Target, a GNAT family N-acetyltransferase: MTDSEIRFRVAGSEDAAAVAELHSDSWRRHYRGAYADAFLDDESPQYLGTLWAKRLAAREGTVTTLAEYDGQLVGLAHVMFGADPEYGALVDNLHVRAPLKRQGIGTRLLARAAATVEDSGIYLWVLEQNTAAQAFYAARGGIQGERTNVPPPGGEPRRLNGQPACLRYYWPDPATLTASIKAYDA

Starting binder, a 63-residue minibinder: KKLTPEQLKDFIFYFKMFGGSPILKDLGMDQKEFKKMSPKEKYEFLQKNEDKLGEDFFDLFIF

Backbone model:
Amino acid sequence: MTDSEIRFRVAGSEDAAAVAELHSDSWRRHYRGAYADAFLDDESPQYLGTLWAKRLAAREGTVTTLAEYDGQLVGLAHVMFGADPEYGALVDNLHVRAPLKRQGIGTRLLARAAATVEDSGIYLWVLEQNTAAQAFYAARGGIQGERTNVPPPGGEPRRLNGQPACLRYYWPDPATLTASIKAYDA
Amino acid sequence: KKLTPEQLKDFIFYFKMFGGSPILKDLGMDQKEFKKMSPKEKYEFLQKNEDKLGEDFFDLFIF
Repeated sequence: MTDSEIRFRVAGSEDAAAVAELHSDSWRRHYRGAYADAFLDDESPQYLGTLWAKRLAAREGTVTTLAEYDGQLVGLAHVMFGADPEYGALVDNLHVRAPLKRQGIGTRLLARAAATVEDSGIYLWVLEQNTAAQAFYAARGGIQGERTNVPPPGGEPRRLNGQPACLRYYWPDPATLTASIKAYDA
Repeated sequence: KKLTPEQLKDFIFYFKMFGGSPILKDLGMDQKEFKKMSPKEKYEFLQKNEDKLGEDFFDLFIF
């Protein structure tokens, strides 16, 4: 089975550089129009390197799930537990390396993120410009919620391009998401 | 102190986006109580605690 070559595991502090590289590559490919080009091209690798070093050194209240193919990192999803008293846990960044997006890795990462929570929902924010990701979440039962402004990275407005918007997608009962784990593992 | 009034308003926005629970807990504030506060009350609470917020708090939140 093709998915026997894809392994999922929890990230440790030793993974920070690889996670930052994957995240930076995803931003440079998909955040054009929302983030400033200079930030994406010139600053984001170091910005994310520092951020992931901090996140993976102090993991309390979070979990980061990695997808690996042939020993190489190809996907990540970060969960912040108890992030919102109404919406539950935040899936803070879900990224899959571009050549592998059609192999179900995104679905499996989202399902595994949902499986890390008990007795709560999950939610995330998606760029308004990213209609493909919106369709992906809607197809998996995500409910479109609030529209709001994208916060500037590091609180620095110069890192945004204009006034981009984002949408909340949420699952009050993420059971539909966890069914996909069984479909792939069976 | 270290944060401008604009940065304090940005904290309120980030708490809306990301929940803010670990940071609010460190400040001794219940997340549900904070959510019920008016924008003025939220601003005043954060202003009184700005020494504890620091500019590096923004490095904890990404989109």

All structures and changes in binding described here are computed predictions, not measurements.

## Candidate 1: F18L, D59E, L60E

Under F18L, D59E and L60E, predicted affinity moves downward. In the starting binder, loop residue F18 rests against target L90 and P151, while in helix 5, D59 forms a salt bridge with target K54 and L60 only grazes the target. The variant has no reliable docked structure, so the loss cannot be traced to a particular contact.

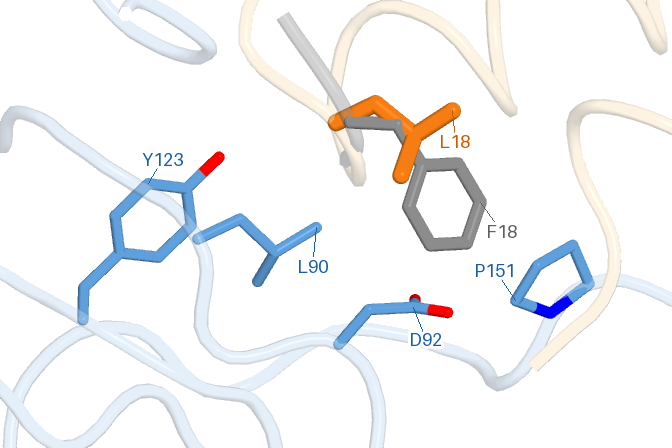
Binder edit F18L beside target L90, D92, Y123 and P151, with the old side chain gray, the new one orange and target residues blue. These views use one predicted model apiece and draw its polar contacts as dashes; the text goes by what most predictions agree on, which may be fewer bonds.

## Candidate 2: F18I, F63M

Predicted binding for the F18I/F63M variant seems weaker than for the current lead, still the starting binder. F63, the binder's last residue, nestles among target Y31, W125, V126, L127, V150, P151 and C166. Both edits keep a hydrophobic side chain but remove a flat ring, and no dependable pose emerges. Shape may matter as much as greasiness at one or both sites.

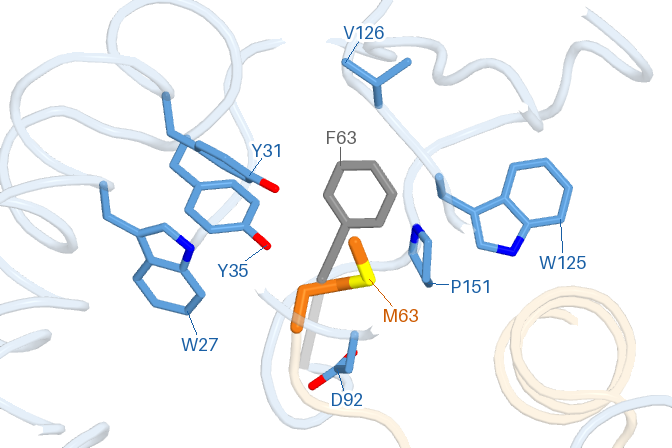
Binder edit F63M among target W27, Y31, Y35, D92, W125, V126 and P151.

## Candidate 3: L60I, F61E

Judged against the current lead, the L60I/F61E variant's predicted hold on the target is looser. Binder L60 only brushes target R55 and M80, and F61 brushes target Y47, yet the variant cannot be placed with confidence. Such light contacts explain little, although trading a ring for a charge could disturb the binder's terminal loop.

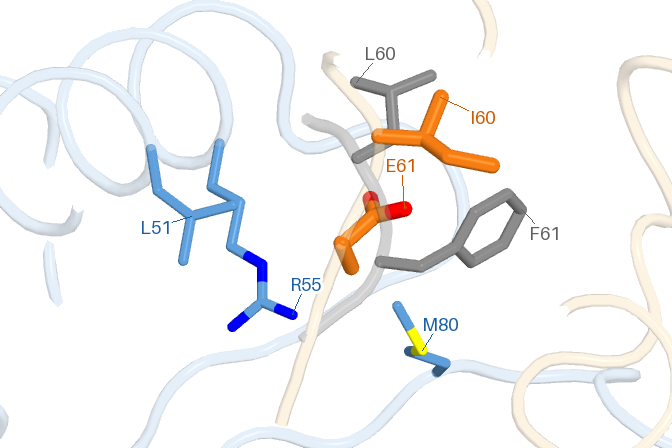
Binder edits F61E and L60I near target L51, R55 and M80.

## Candidate 4: F13Q, I62P

With F13Q and I62P, computed affinity rises. In helix 1, F13 lay against target N149 and P151. Glutamine keeps the P151 contact and adds hydrogen bonds to target T148 and the N149 backbone, which suggests this edge accepts a polar side chain.

Binder P62 retains isoleucine's contacts with target H23, L51 and R55, exchanges Y47 for W27, and gains a backbone hydrogen bond to target Y35. Both edits carry forward.

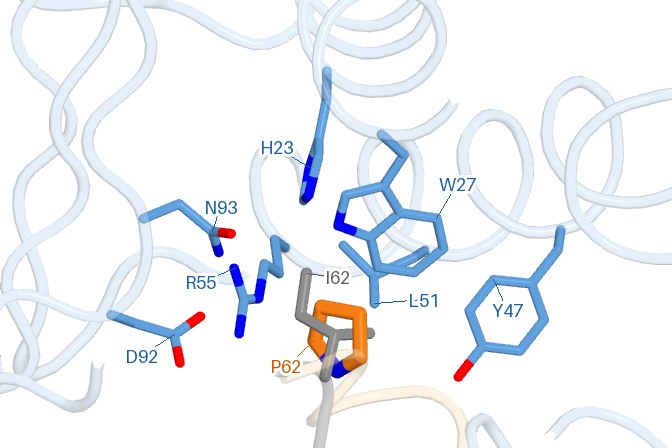
Binder edit I62P with target H23, W27, Y47, L51, R55, D92 and N93.

## Candidate 5: F61Y, P62T

The F61Y/P62T variant is predicted to bind more strongly than the current lead. Y61 leans on target M80, as F61 did in the lead. T62 gives up target H23, R55 and Y35 but keeps W27 and L51, and it both touches and hydrogen-bonds to target Y47.

The backbone of binder F63 also gains a hydrogen bond to target Y31. Threonine's mix of methyl and hydroxyl plausibly suits these partly polar aromatic surroundings. Both edits are kept.

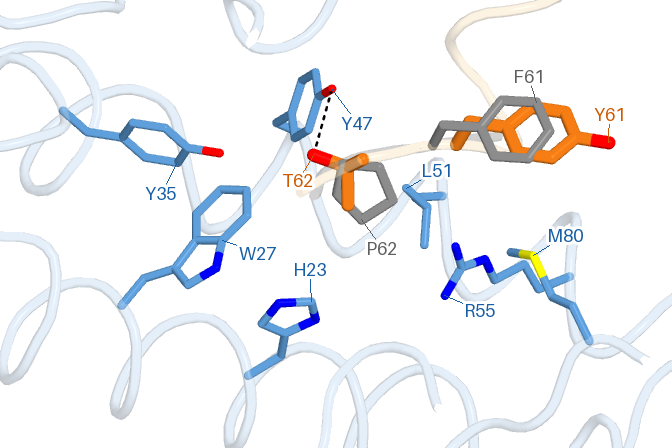
Binder edits P62T and F61Y with target H23, W27, Y35, Y47, L51, R55 and M80.

## Candidate 6: Y14Q, K16V

Next to the current lead, the Y14Q/K16V variant has a far looser modelled grip. Both edits lie in helix 1. Q14 still touches target P151 but loses tyrosine's hydrogen bond to the P152 backbone. V16, short and uncharged, can make neither lysine's salt bridge to target E146 nor its hydrogen bond to T148. Losing these polar anchors together probably explains the drop.

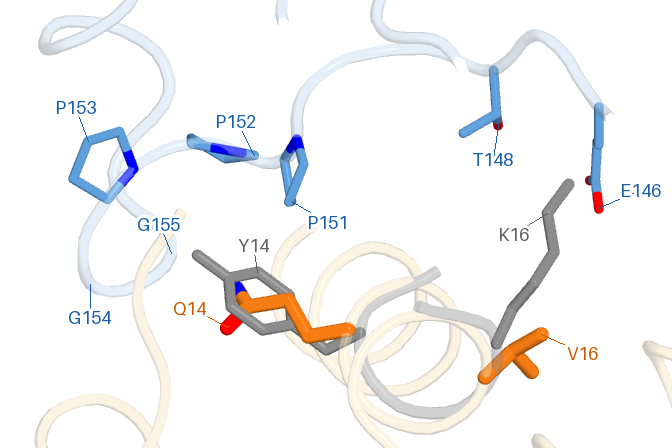
Binder edits Y14Q and K16V with target E146, T148 and the P151–G155 loop.

## Candidate 7: K35R, F58H, F63W

Under K35R, F58H and F63W, expected affinity falls sharply. In the lead, K35 of helix 3 pairs with target D84 and E86, and F58 of helix 5 covers target G154 and G155. No credible complex is found for the variant. Tryptophan may overfill the pocket around binder position 63, but the bulkier cation at 35 or the more polar ring at 58 could equally be responsible.

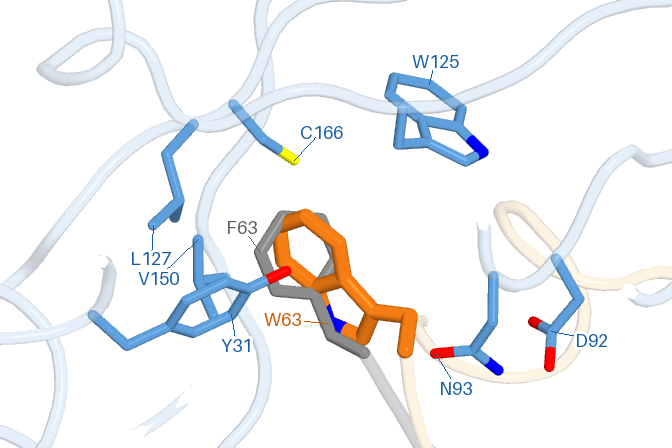
Binder edit F63W among target Y31, D92, N93, W125, L127, V150 and C166.

## Candidate 8: K16R, L60V

Computed binding strength for the K16R/L60V variant is lower than for the current lead. R16 reproduces lysine's links to target E146 and T148. V60 keeps a backbone hydrogen bond to target R55 but loses the packing that leucine makes against K54 and R55 in this lead. That loss may contribute, though a subtler cost from arginine cannot be excluded.

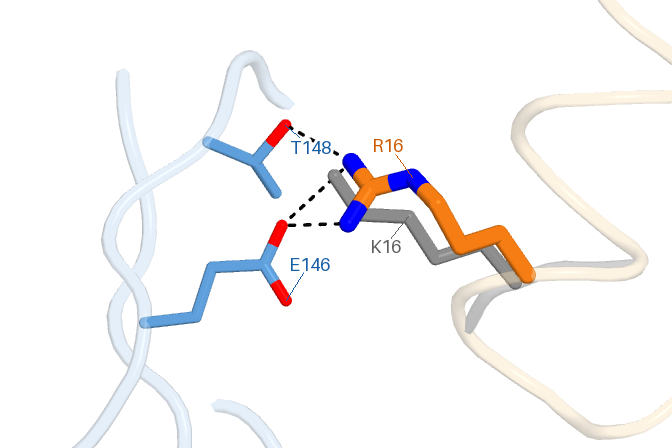
Binder edit K16R beside target E146 and T148.

## Candidate 9: Q31E, K35Y, L60F

Compared with the current lead, the Q31E/K35Y/L60F variant is expected to hold far more loosely. Binder Q31 had hydrogen-bonded to the backbone of target A83, close to where K35 meets target D84 and E86. The variant has no trustworthy pose. Adding a negative charge and removing a positive one beside this acidic loop is a plausible cause, although the ring at binder position 60 may also contribute.

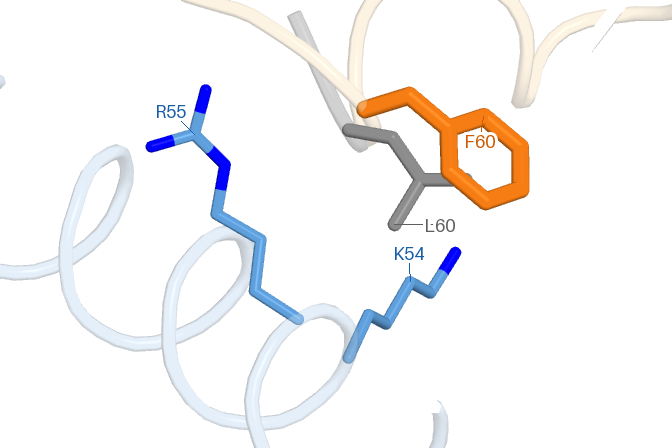
Binder edit L60F beside target K54 and R55.

## Candidate 10: D10I, G19L

With D10I and G19L, predicted affinity goes up. In helix 1, D10 touched only target P152, whereas isoleucine also reaches G155 and P157, a nonpolar surface with little to offer a carboxylate. Loop residue G19 made hardly any contact, but L19 lies against target D84 and P85 and forms a backbone-to-backbone hydrogen bond with A83.

These gains apparently outweigh the hydrogen bonds lost from binder Q13 and K16. Both edits join the lead.

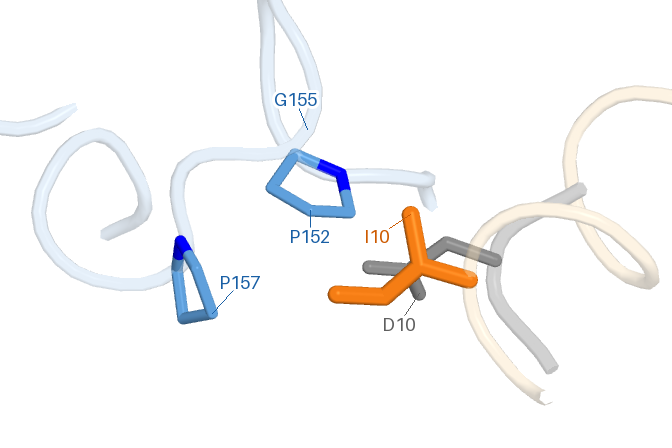
Binder edit D10I against target P152, G155 and P157.

## Candidate 11: M17I, L53M

Modelled binding for the M17I/L53M variant is much weaker than for the current lead. Binder position 53 has no lasting target contact either way. At the end of helix 1, M17 uses its backbone to hydrogen-bond with target Y123 and W125. I17 still touches W125 and P151 but loses those bonds, and binder Y14 loses its bond to target P152. Isoleucine's branch near the backbone may shift the helix, though L53M could act through the fold.

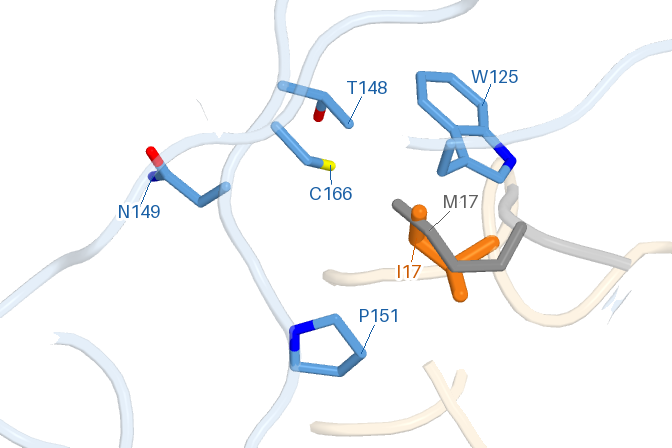
Binder edit M17I with target W125, T148, N149, P151 and C166.

## Candidate 12: Q31H, D59E, Y61L

Judged against the current lead, the Q31H/D59E/Y61L variant's computed hold is much looser. In the lead, Q31 hydrogen-bonds to the backbone of target G82, D59 pairs with target K54, and Y61 spreads across target M80, L90 and D92. Leucine might cover that strand surface less well, but with no convincing pose the cause stays open.

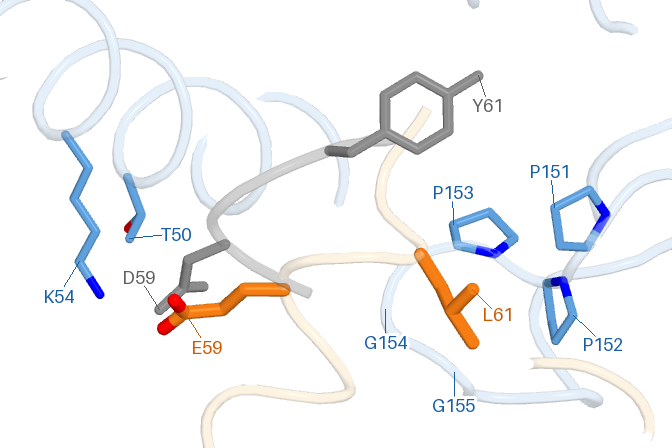
Binder edits Y61L and D59E, laid onto the earlier design's pose, with target T50, K54 and P151–G155.

## Candidate 13: K16E, L19V, D59S

Under K16E, L19V and D59S, modelled affinity declines. E16 puts a negative charge where lysine paired with target E146, and it makes no stable contact, plausibly through repulsion. V19 keeps the backbone bond to target A83 but no longer reaches D84 and P85. S59 loses the salt bridge to target K54, although binder D56 takes it over.

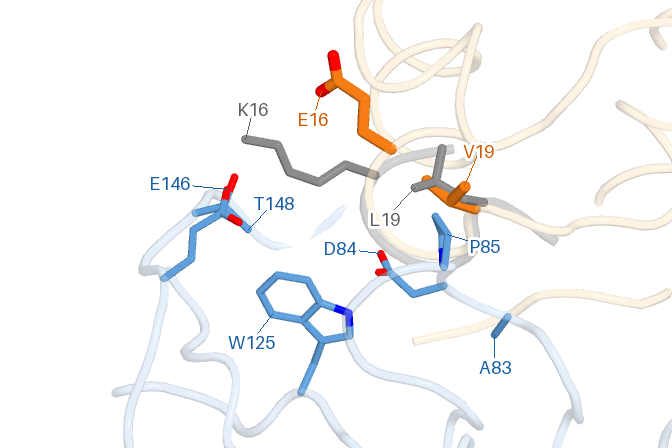
Binder edits L19V and K16E with target A83, D84, P85, W125, E146 and T148.

## Candidate 14: Q31M, D59Y, L60E

Predicted binding for the Q31M/D59Y/L60E variant seems stronger than for the current lead. Y59 gives up the salt bridge and instead lies along the target helix bearing Y47, T50, L51 and K54, while binder F58 gains a backbone hydrogen bond to Y47. M31 trades its predecessor's hydrogen bond for packing on target D84 and P85, and E60 bonds through its backbone to target R55.

The broad contact of the tyrosine ring is an appealing explanation, though it is not tested alone. All three edits carry forward.

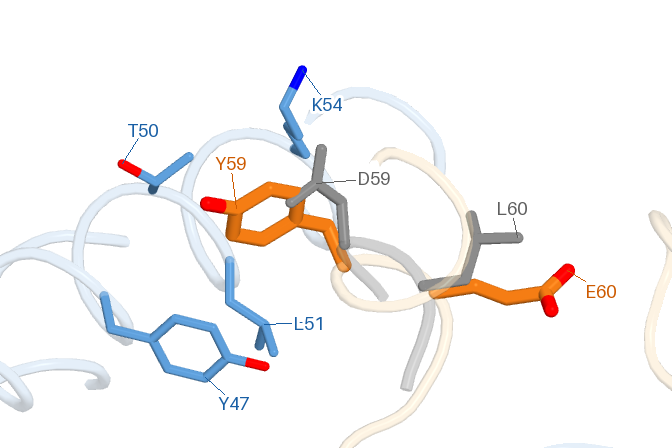
Binder edits D59Y and L60E with target Y47, T50, L51 and K54.

## Candidate 15: K16Q, M17I, K35Y

Relative to the current lead, the K16Q/M17I/K35Y variant's predicted grip is far looser. The edits remove the lysines that pair with target E146 and with D84 and E86, and repeat the branched substitution next to target W125. No reliable pose results. Any of these changes could contribute, and their effects cannot be separated.

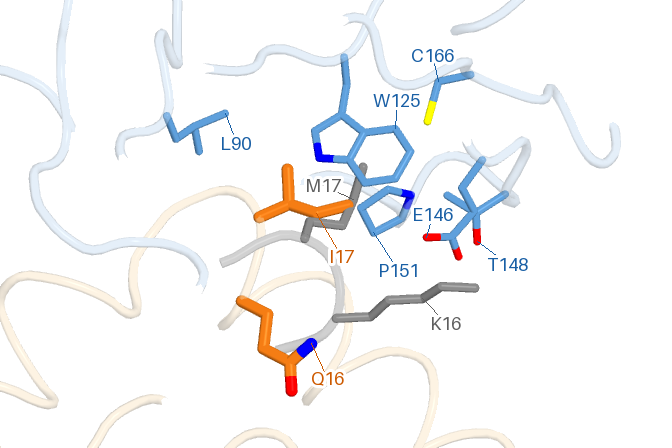
Binder edits M17I and K16Q with target L90, W125, E146, T148, P151 and C166.

## Candidate 16: K32R, E60Y

With K32R and E60Y, computed affinity drops steeply. R32 in helix 3 touches target P85 just as lysine did, and Y60 keeps the backbone bond to target R55, so the local contacts do not explain the result. Elsewhere, binder K16 loses its hydrogen bond to target T148, and binder F18 leaves target M80 and A83, hinting at a wider shift.

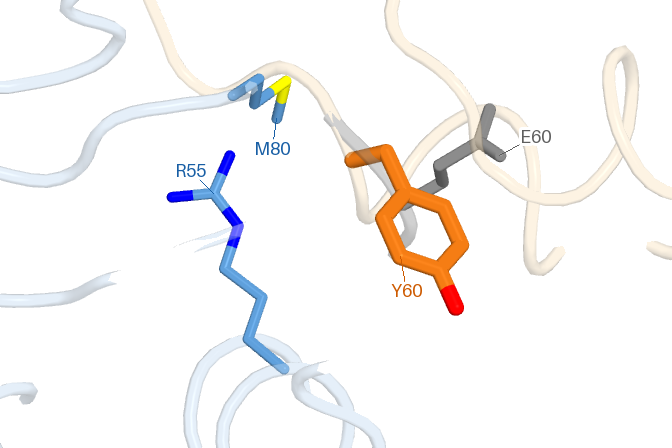
Binder edit E60Y beside target R55 and M80.

## Candidate 17: Y59L, T62L

The Y59L/T62L variant is expected to bind far more weakly than the current lead. L59 keeps target Y47, T50 and K54 but loses L51. L62 also leaves L51, touching target W27, Y47 and P153 instead. Meanwhile, binder Y14 and K16 lose their hydrogen bonds to target P152 and T148. The leucines may seat the binder differently, at a cost to helix 1.

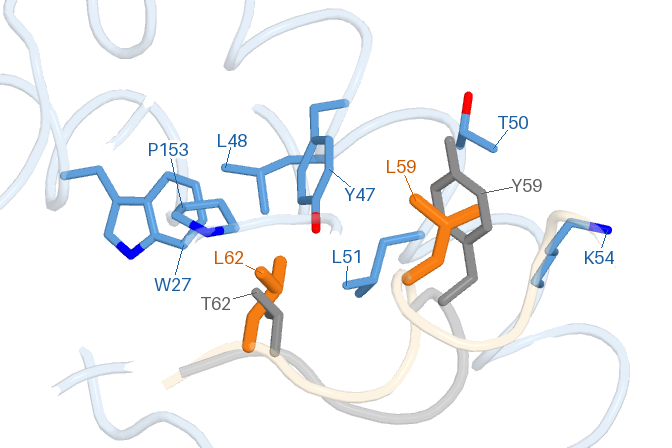
Binder edits T62L and Y59L with target W27, Y47, L48, T50, L51, K54 and P153.

## Candidate 18: I10M, K35M

Judged against the current lead, the I10M/K35M variant's modelled hold is far looser, and its placement is uncertain. Binder I10 had covered target P152, G155 and P157, which a flexible methionine may fit less snugly. M35 resembles lysine in shape but lacks the charge needed to pair with target D84 and E86, making it a likely contributor.

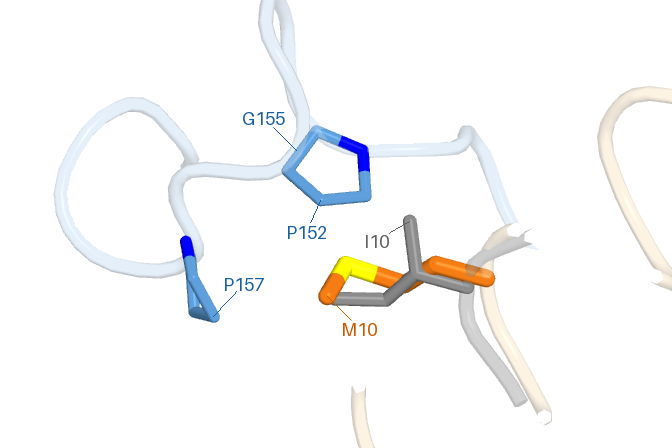
Binder edit I10M against target P152, G155 and P157.

## The resulting binder

The best design is candidate 14, which has a confidently modelled interface and is predicted to bind far better than the start. Its net edits are D10I, F13Q, G19L, Q31M, D59Y, L60E, F61Y and I62T.

Final sequence: KKLTPEQLKIFIQYFKMFLGSPILKDLGMDMKEFKKMSPKEKYEFLQKNEDKLGEDFFYEYTF

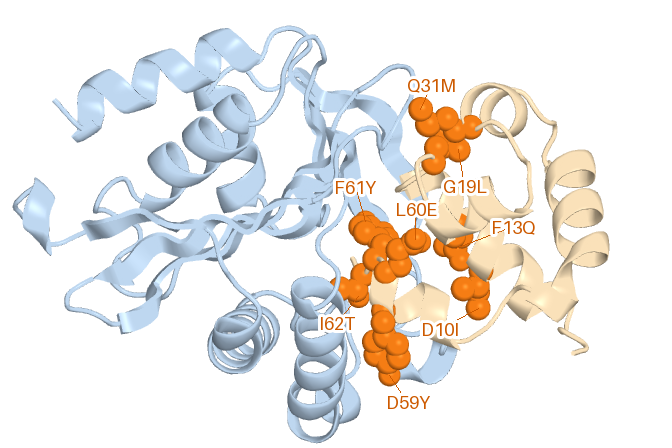
The final complex, with the target pale blue, the binder pale orange and side chains that differ from the start shown as orange spheres.

## What this target wants

Because edits always came in groups, each positional preference is an inference. The predictions favor phenylalanine at binder position 63, in the pocket around target Y31, W125 and V150, with a compact threonine at 62. They favor aromatic rings nearby: binder F58 on target G154 and G155, binder Y59 along the target's Y47–K54 helix, and binder Y61 and F18 over target M80 and L90.

The target's proline-rich loop appears to suit binder I10 and Y14, with Q13 alongside, while unbranched M17 allows backbone bonds to target Y123 and W125. Around target P85, the predictions favor hydrophobic L19 and M31 on the binder. They also favor lysines at binder positions 16 and 35, facing target E146 and the D84/E86 pair. Every variant replacing either lysine fared worse, even with arginine.

The changes to avoid, on these predictions, are acids facing those acidic patches, branching at binder position 17, bulky rings at 60, and replacement of the binder's interface aromatics with aliphatic side chains.